# Substitutions in a nanobody against an RsmF domain protein

The target was the RsmF rRNA methyltransferase first C-terminal domain-containing protein from Lactobacillaceae.

Target sequence: EQLELWQAFSQELVGTDLFASADLKLVGDYLYYSPKTWPRLANLRYLRPGLLLGVFKKKRFEPSYTLALALKPSQVKRVLAVSESEWENYVKGNVLTTVSSQKNGWYLLTCQQKGFAFGKKVNQQIKNFFPKALRFY

Starting nanobody, numbered sequentially along the chain: QVQLVESGGGLVQAGGSLRLSCGASGTIIILFHMGWYRQASGKQRELVASIFINGLSIYADSVKGRFTISRDNAKNTVYLQMNSLKPEDTAVYYCKAVSLEGPESFEYWGQGTQVTVSS

Computed backbone of the complex, before any changes:
């Protein structure tokens, strides 16, 4: 059930299996990628499961901010490039307006060819999923 | 425990330059978005610049083209290069670190360093 939601999201976003199923771990509703034992760093807060990929909510998968940072744009089929002005507005928590005719759904947002977040395109809008804790305004 | 310590502040004449440093202990800054804020006497704290984990940076309009934020992950340090300083840049400058680790986020502030720009 949850595995099917992740597989559907992954197939649509990247089209290949970048994250082997044997390395996936589910902790509550949170899906992690943990390819091997993480080194334990002294005096640091350490999240044990690995790289957070996203969370299962009702009958959907919501990708995490950390997944967006882990992907290279060249690995991703659904990418929307935004201007520096749009980047600044998005990380402040604003919804963006887009003229793209691409399908609705999740996109890796890029600025200066660097992935910085996921956004969900709904018609002419990109809904904002940038974490509130990371907003610098 | 995570601690951020700013240094490099001081008195400088208008048109001059300063480089602020924010050294971190108790963590590795590669896990953090880092930023500089400032607070002039009698005013609200405002964002000056931030640098995200992926290297993208944001600047306040008032400092664009004059200030540059950078990070040296090997030295666990974030810098703010301030050029063409103006009296209006006089403030206490604070370093901020924010990370999102799984479902939780963590925010840390330094104690601040005074920058005074004389005319």
């Amino acid at each position: 059930e949850q595995l099917e939601l992740w597989q559907a999201f992954s197939q649509e976003l990247v089209g290949t299996d970048l994250f082997a199923s044997a390395d996936l771990k589910l902790v509550g509703d949170y899906l992690y990628y943990s390819p091997k034992t993480w080194p334990r760093l002294a005096n640091l807060r350490y999240l044990r499961p690995g790289l957070l990929l996203g969370v299962f909510k009702k009958k959907r998968f919501e990708p995490s901010y950390t997944l967006a940072l882990a992907l290279k744009p060249s690995q991703v089929k659904r990418v929307l490039a935004v201007s520096e002005s749009e980047w600044e507005n998005y990380v402040k928590g604003n919804v963006l307006t887009t003229v793209s005719s691409q399908k609705n759904g999740w996109y890796l947002l890029t600025c200066q060819q660097k992935g910085f977040a996921f956004g969900k395109k709904v018609n002419q809008q990109i809904k904002n999923f940038f974490p509130k804790a990371l907003r610098f305004y | 425990q995570v601690q951020l310590v700013e240094s490099g502040g001081g008195l400088v004449q208008a048109g001059g330059s300063l480089r602020l440093s924010c050294g971190a202990s108790g963590t590795i800054i590669i896990l953090f978005h880092m930023g500089w804020y400032r607070q002039a006497s009698g005013k609200q704290r405002e964002l000056v610049a931030s640098i995200f984990i992926n290297g993208l940076s944001i600047y306040a309009d008032s400092v664009k083209g004059r200030f540059t934020i950078s990070r040296d992950n090997a030295k666990n340090t974030v810098y703010l290069q301030m050029n063409s300083l103006k009296p209006e840049d006089t403030a206490v400058y604070y370093c901020k670190a924010v990370s999102l680790e799984g479902p939780e986020s963590f925010e840390y502030w330094g104690q601040g360093t005074q920058v005074t720009v004389s005319s």

Every complex described here was modeled, and every binding outcome is a prediction rather than a measurement.

## Round 1: phenylalanine 106 to glutamate

Glutamate at this CDR3 position ranked lower than the starting design, which remained the parent. Neither side chain made steady contact with the target, so the contacts did not explain the loss.

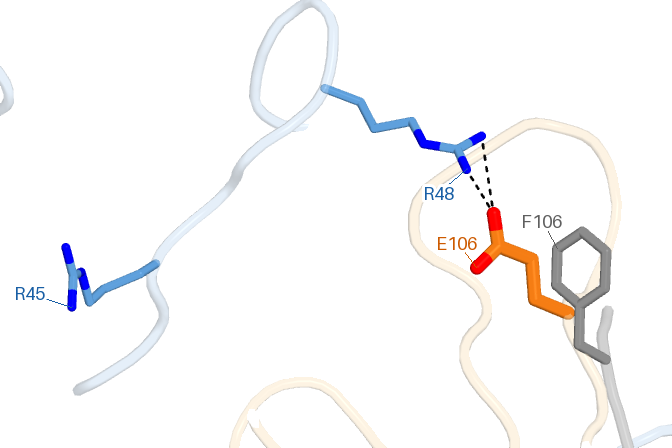
Phenylalanine 106 to glutamate, with the old side chain gray, the new one orange, and target Arg45 and Arg48 blue. These views use one predicted model apiece and draw its polar contacts as dashes; the text follows the consensus of the predictions, so the two can differ.

## Round 2: isoleucine 58 to alanine

Alanine in CDR2 ranked about level with the parent and was not kept. Isoleucine had rested against target Trp87 and Glu88, while alanine touched Trp87 and Phe136. The larger side chain appeared dispensable.

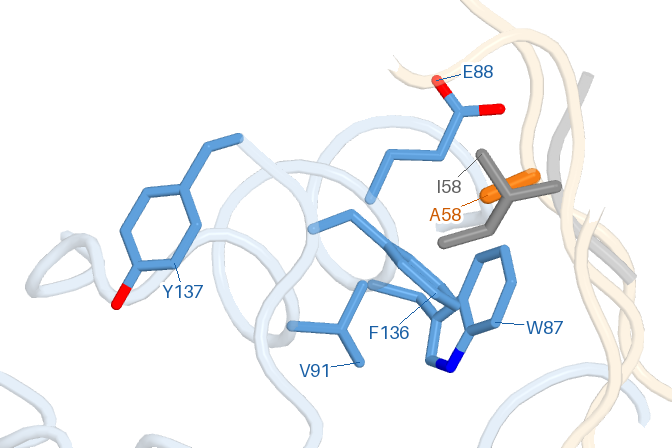
Isoleucine 58 to alanine, with target Trp87, Glu88 and Phe136.

## Round 3: isoleucine 28 to phenylalanine, phenylalanine 52 to histidine, leucine 56 to histidine

This combination ranked far worse and was discarded. In the parent's CDR2, Phe52 met target Trp87, Val91 and Phe130, and Leu56 met Trp87, Gln112, Lys114 and Phe116. Ile28 in CDR1 had no steady partner. The variant could not be placed reliably. Polar histidines may have suited this largely hydrophobic surface poorly, but no substitution was isolated.

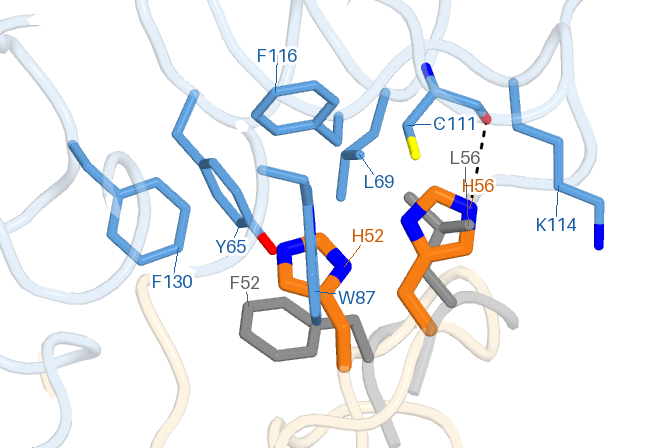
Leucine 56 to histidine and phenylalanine 52 to histidine, with target Trp87, Phe116 and Phe130.

## Round 4: serine 50 to isoleucine

Isoleucine here was expected neither to help nor to hurt, and the parent stayed. Like serine, this CDR2 residue lay against target Phe136, and binder Glu101 gained contact with target Tyr46. Extra hydrophobic bulk brought no evident benefit.

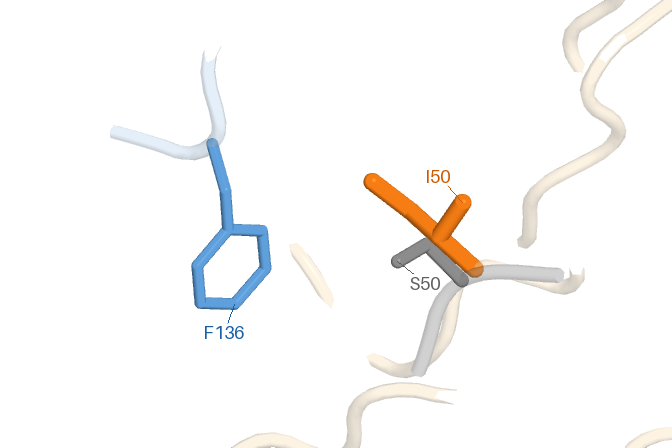
Serine 50 to isoleucine, with target Phe136.

## Round 5: histidine 33 to glycine, isoleucine 58 to serine, glutamate 101 to arginine

Together these substitutions were predicted to destabilize the complex, and they were dropped. His33 in CDR1 had hydrogen-bonded to target Tyr65 and touched Leu134, whereas glycine only grazed Phe136. Ser58 kept target Trp87 but lost Glu88. In CDR3, Glu101 had touched target Leu47, while arginine sat near target Arg48, where like charges may have repelled.

Binder Leu56 also lost target Lys114, and binder Lys64 lost its salt bridge to Glu88. Any of these changes could have contributed.

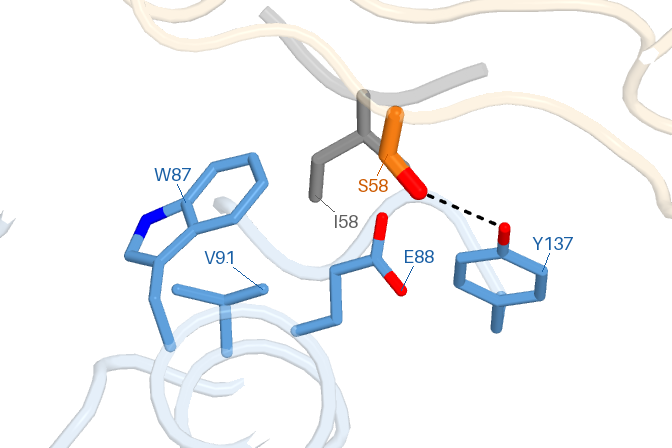
Isoleucine 58 to serine, with target Trp87 and Glu88.

## Round 6: isoleucine 58 to serine, valine 98 to tryptophan, phenylalanine 106 to glutamate

The variant ranked far lower, leaving the parent in place. Its binding geometry was uncertain. Val98 in CDR3 had sat against target Leu134, where tryptophan may have been too large. However, Glu106 had already been unfavorable alone, and the effect of Ser58 could not be separated.

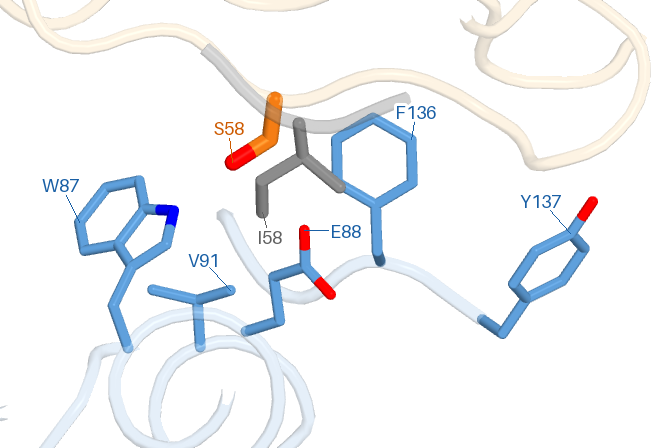
Isoleucine 58 to serine, with target Trp87, Glu88 and Phe136.

## Round 7: isoleucine 28 to tyrosine

Tyrosine in CDR1 left the ranking essentially unchanged and was not adopted. Neither residue engaged the target steadily, so the ring and hydroxyl apparently found nothing useful to do.

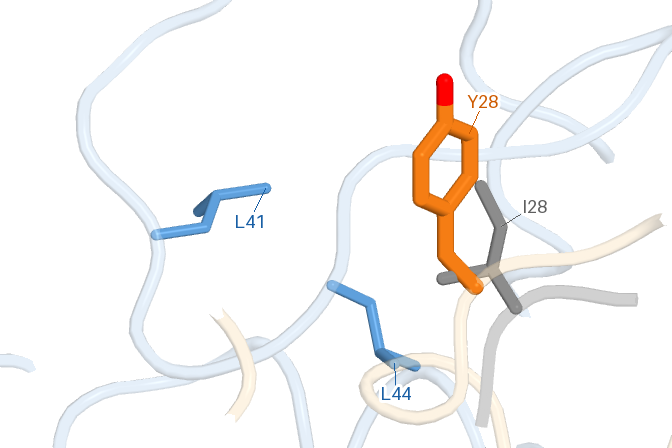
Isoleucine 28 to tyrosine, with target Leu41 and Leu44.

## Round 8: isoleucine 53 to phenylalanine, isoleucine 58 to histidine, phenylalanine 106 to aspartate

This set was inferior by the score and was set aside. Ile53 in CDR2 had touched target Leu69, and Ile58 had touched Trp87 and Glu88, but no dependable model showed their replacements' contacts. An acidic residue at binder position 106 again accompanied a loss, though it was not shown to be the cause here.

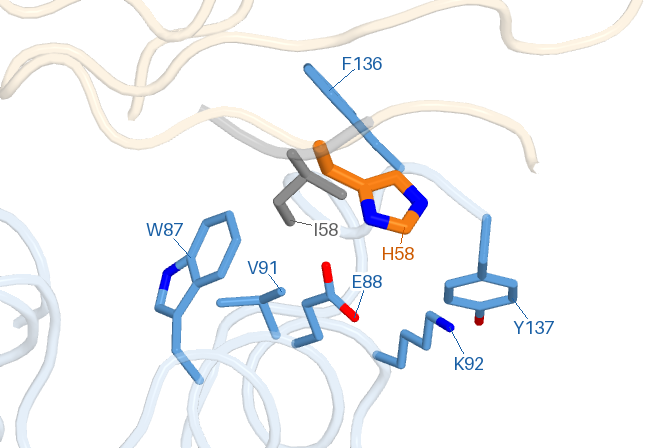
Isoleucine 58 to histidine, with target Trp87, Glu88 and Tyr137.

## Round 9: glutamate 101 to tyrosine

With tyrosine in CDR3, the design ranked much like the parent, which was retained. Both side chains leaned on target Leu47, suggesting that this contact did not need a negative charge.

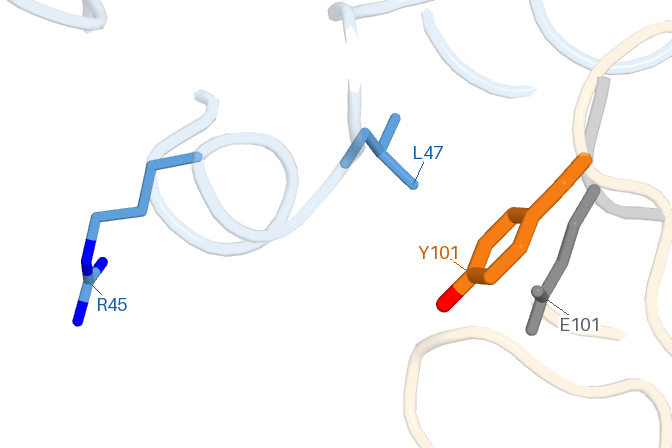
Glutamate 101 to tyrosine, with target Arg45 and Leu47.

## Round 10: isoleucine 58 to histidine

Histidine alone made no clear difference to the ranking and was not carried forward. It preserved contact with target Trp87 and Glu88 and hydrogen-bonded to Glu88 and Tyr137, while framework Lys64 lost its salt bridge to Glu88. The gains and the loss may have canceled. This result also pointed toward the other substitutions as the trouble in round 8.

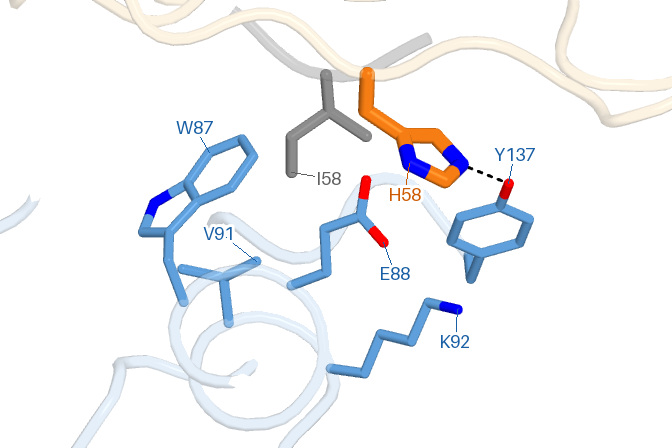
Isoleucine 58 to histidine, with target Trp87, Glu88 and Tyr137.

## Round 11: phenylalanine 52 to tyrosine

Tyrosine in CDR2 ranked far higher, and this design became the parent. The ring still met target Trp87 and Phe130, exchanged Val91 for Leu134, and the residue gained a hydrogen bond to the Leu134 backbone. Tyrosine differs from phenylalanine only by a hydroxyl, so the likely benefit was a polar anchor added without sacrificing aromatic packing.

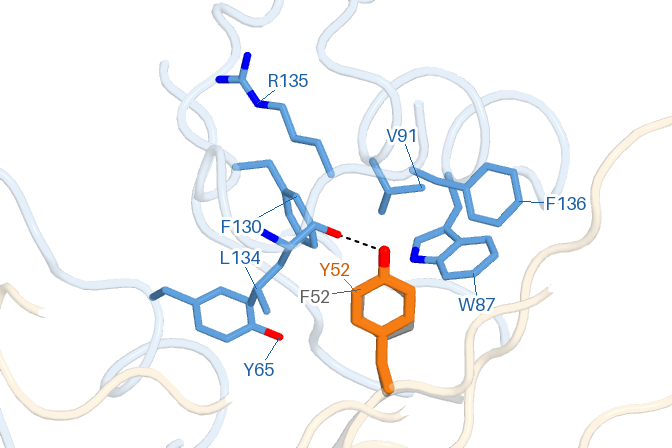
Phenylalanine 52 to tyrosine, with target Trp87, Phe130 and Leu134.

## Round 12: glycine 55 to proline

Proline was predicted to stabilize the complex and joined Tyr52 in the new parent. Glycine had only brushed target Lys114, whereas proline settled against it and may have stiffened CDR2.

Elsewhere, binder Phe32 gained target Tyr65, Thr66 and Leu69. Binder His33 lost its packing and hydrogen bond with Tyr65, and the salt bridge from binder Lys64 to Glu88 disappeared. The benefit may therefore have reflected a wider rearrangement.

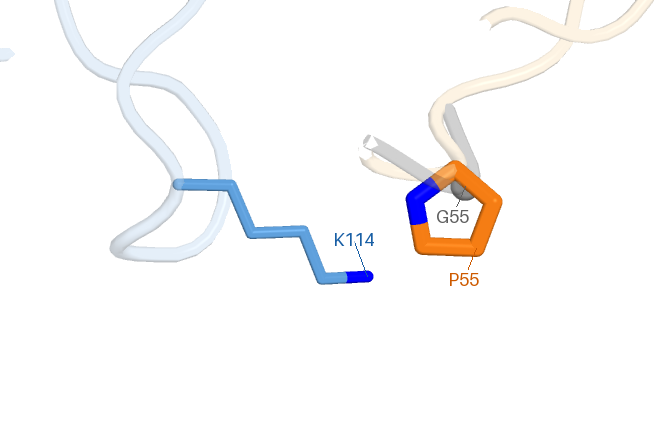
Glycine 55 to proline, with target Lys114.

## Round 13: histidine 33 to glycine, proline 55 to glycine, lysine 96 to arginine

The combination ranked better and became the parent. Gly33 gave up histidine's hydrogen bond to the target Leu134 backbone and only skimmed Leu134 and Phe136. The restored Gly55 barely reached target Lys114. In CDR3, Arg96 kept lysine's contact with target Phe136 and added a hydrogen bond to the Ala133 backbone.

Binder Phe32 also gained target Leu134, Leu56 gained target Cys111, and the binder's Ser57 backbone hydrogen-bonded to Trp87. Arginine's reach and the room left by glycine may have allowed a closer fit, but the credit belonged to the whole set.

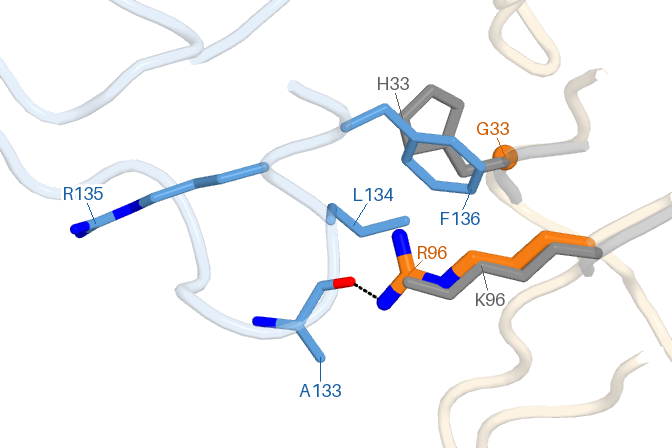
Histidine 33 to glycine and lysine 96 to arginine, with target Ala133, Leu134 and Phe136.

## Round 14: isoleucine 30 to tyrosine

This CDR1 tyrosine ranked on a par with the parent and was not kept. Isoleucine had nestled against target Leu44 and Leu47, while tyrosine made only glancing contact with Arg45. That packing apparently contributed little.

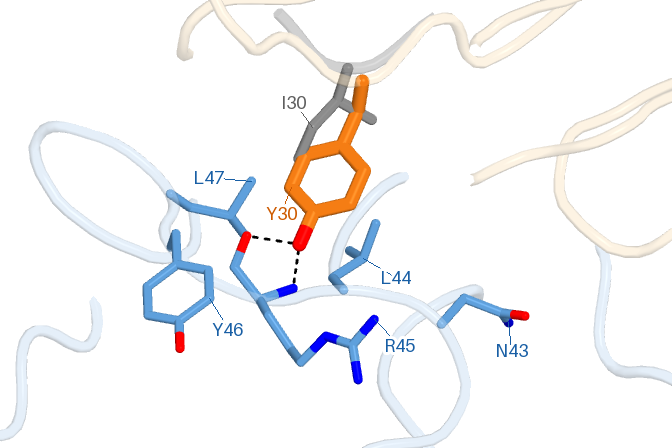
Isoleucine 30 to tyrosine, with target Leu44, Arg45 and Leu47.

## Round 15: tyrosine 52 to tryptophan, leucine 100 to methionine, glycine 102 to serine

These substitutions were expected to hurt greatly and were rejected. In this parent, Tyr52 hydrogen-bonded to the target backbone at Leu134 and Phe136. Tryptophan retained most of the hydrophobic contacts but lost those bonds, and binder Arg96 lost its bond to Ala133.

In CDR3, Met100 kept target Tyr65 and added Pro131 and Leu134, while position 102 stayed at the fringe of the interface. The lost backbone bonds offered a plausible explanation, though not an isolated one.

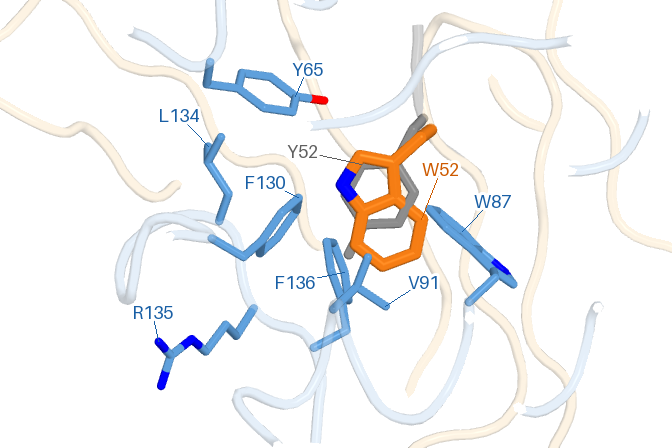
Tyrosine 52 to tryptophan, with target Trp87, Leu134 and Phe136.

## Round 16: leucine 100 to methionine

By itself, methionine was neither superior nor inferior by the score, so the parent stood. It maintained leucine's contact with target Tyr65 and also reached Pro131. This made it an unlikely sole cause of the previous loss.

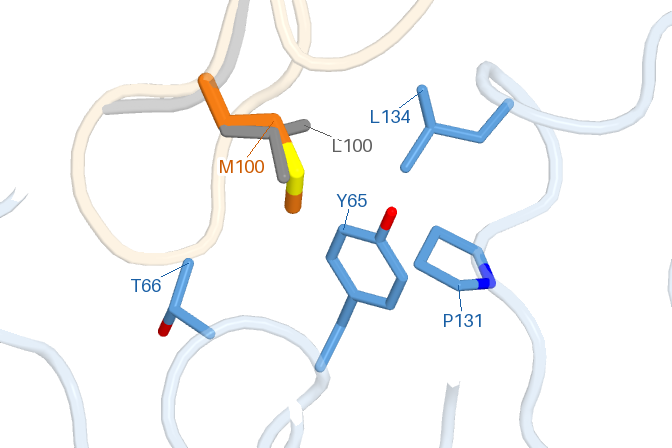
Leucine 100 to methionine, with target Tyr65 and Pro131.

## Round 17: leucine 56 to methionine, arginine 96 to alanine, valine 98 to tyrosine

The resulting design ranked worse and was not retained. Met56 held target Trp87 and Cys111 but lost Gln112, Lys114 and Phe116. Ala96 lacked arginine's contacts with target Ala133 and Phe136, and Tyr98 kept target Leu134 and Phe136 but lost Ala133.

Binder Ile30 and Phe32 lost target Leu47 and Leu44, respectively, and the Ser57 backbone bond to target Trp87 vanished. The losses were too widespread to assign to one substitution.

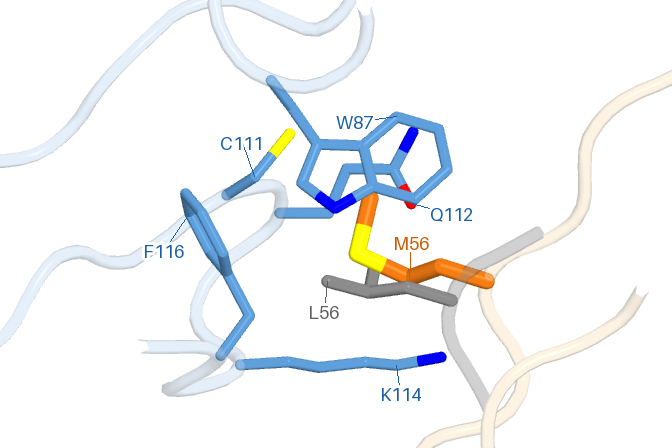
Leucine 56 to methionine, with target Trp87, Cys111 and Phe116.

## Round 18: tyrosine 52 to arginine

Arginine was predicted to destabilize the complex severely, and the parent was kept. No trustworthy arrangement emerged for the variant. A flexible, charged side chain probably could not replace a ring that fitted among target Trp87, Val91, Phe130, Leu134 and Phe136 while presenting a hydroxyl to the backbone.

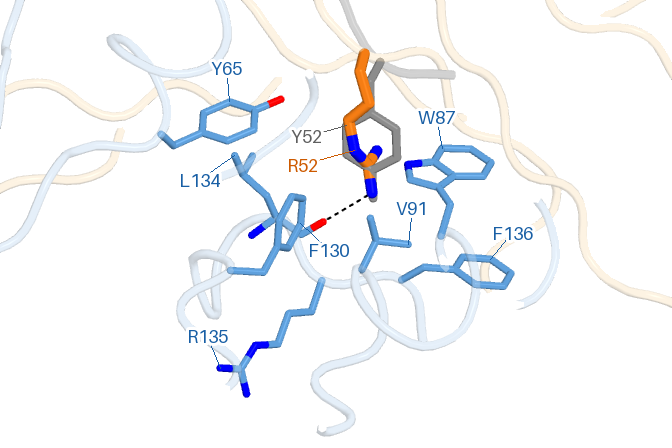
Tyrosine 52 to arginine, with target Trp87, Phe130, Leu134 and Phe136.

## The final design and what the target favored

The best design came from round 13 and ranked far higher than the start, with a confidently predicted interface. It carried histidine 33 to glycine, phenylalanine 52 to tyrosine and lysine 96 to arginine.

Final sequence: QVQLVESGGGLVQAGGSLRLSCGASGTIIILFGMGWYRQASGKQRELVASIYINGLSIYADSVKGRFTISRDNAKNTVYLQMNSLKPEDTAVYYCRAVSLEGPESFEYWGQGTQVTVSS

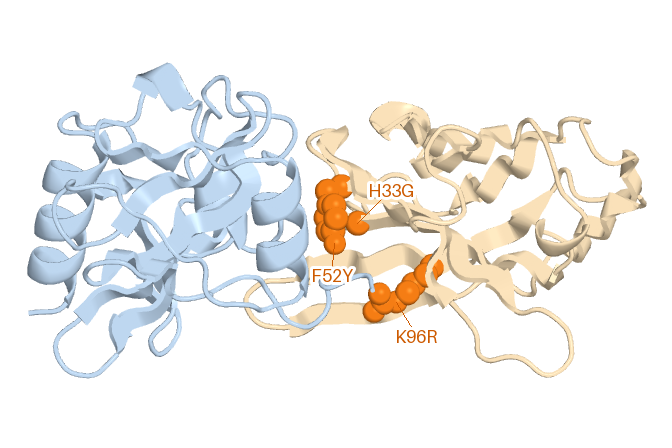
The whole final complex, with the target pale blue, the binder pale orange, and side chains that differ from the start as orange spheres.

The predictions favored hydrophobic packing around target Trp87, Phe130, Leu134 and Phe136, combined with hydrogen bonds to the target's loop backbone from Ala133 to Tyr137. Tyrosine at binder position 52 supplied both and gave the clearest gain. Binder Arg96 and framework Tyr37 bonded to the same loop. Arg96 and Gly33 were favored only as part of a set, and Gly33 also appeared in a losing combination.

Nonpolar binder residues carried much of the remaining modeled interface: Phe32 against target Tyr65 and Leu69, Leu56 against Trp87 and Phe116, and Val98 against Leu134 and Phe136. Binder positions 28, 30, 50, 58, 100 and 101 tolerated the single substitutions tried, without benefit.

The predictions disfavored arginine at binder position 52 and glutamate at 106, even though the latter made no steady target contact. With less certainty, because they came in combinations, they also argued against histidine or tryptophan at 52, replacing Leu56, alanine at 96, large aromatics at 98, and positive charge beside target Arg48.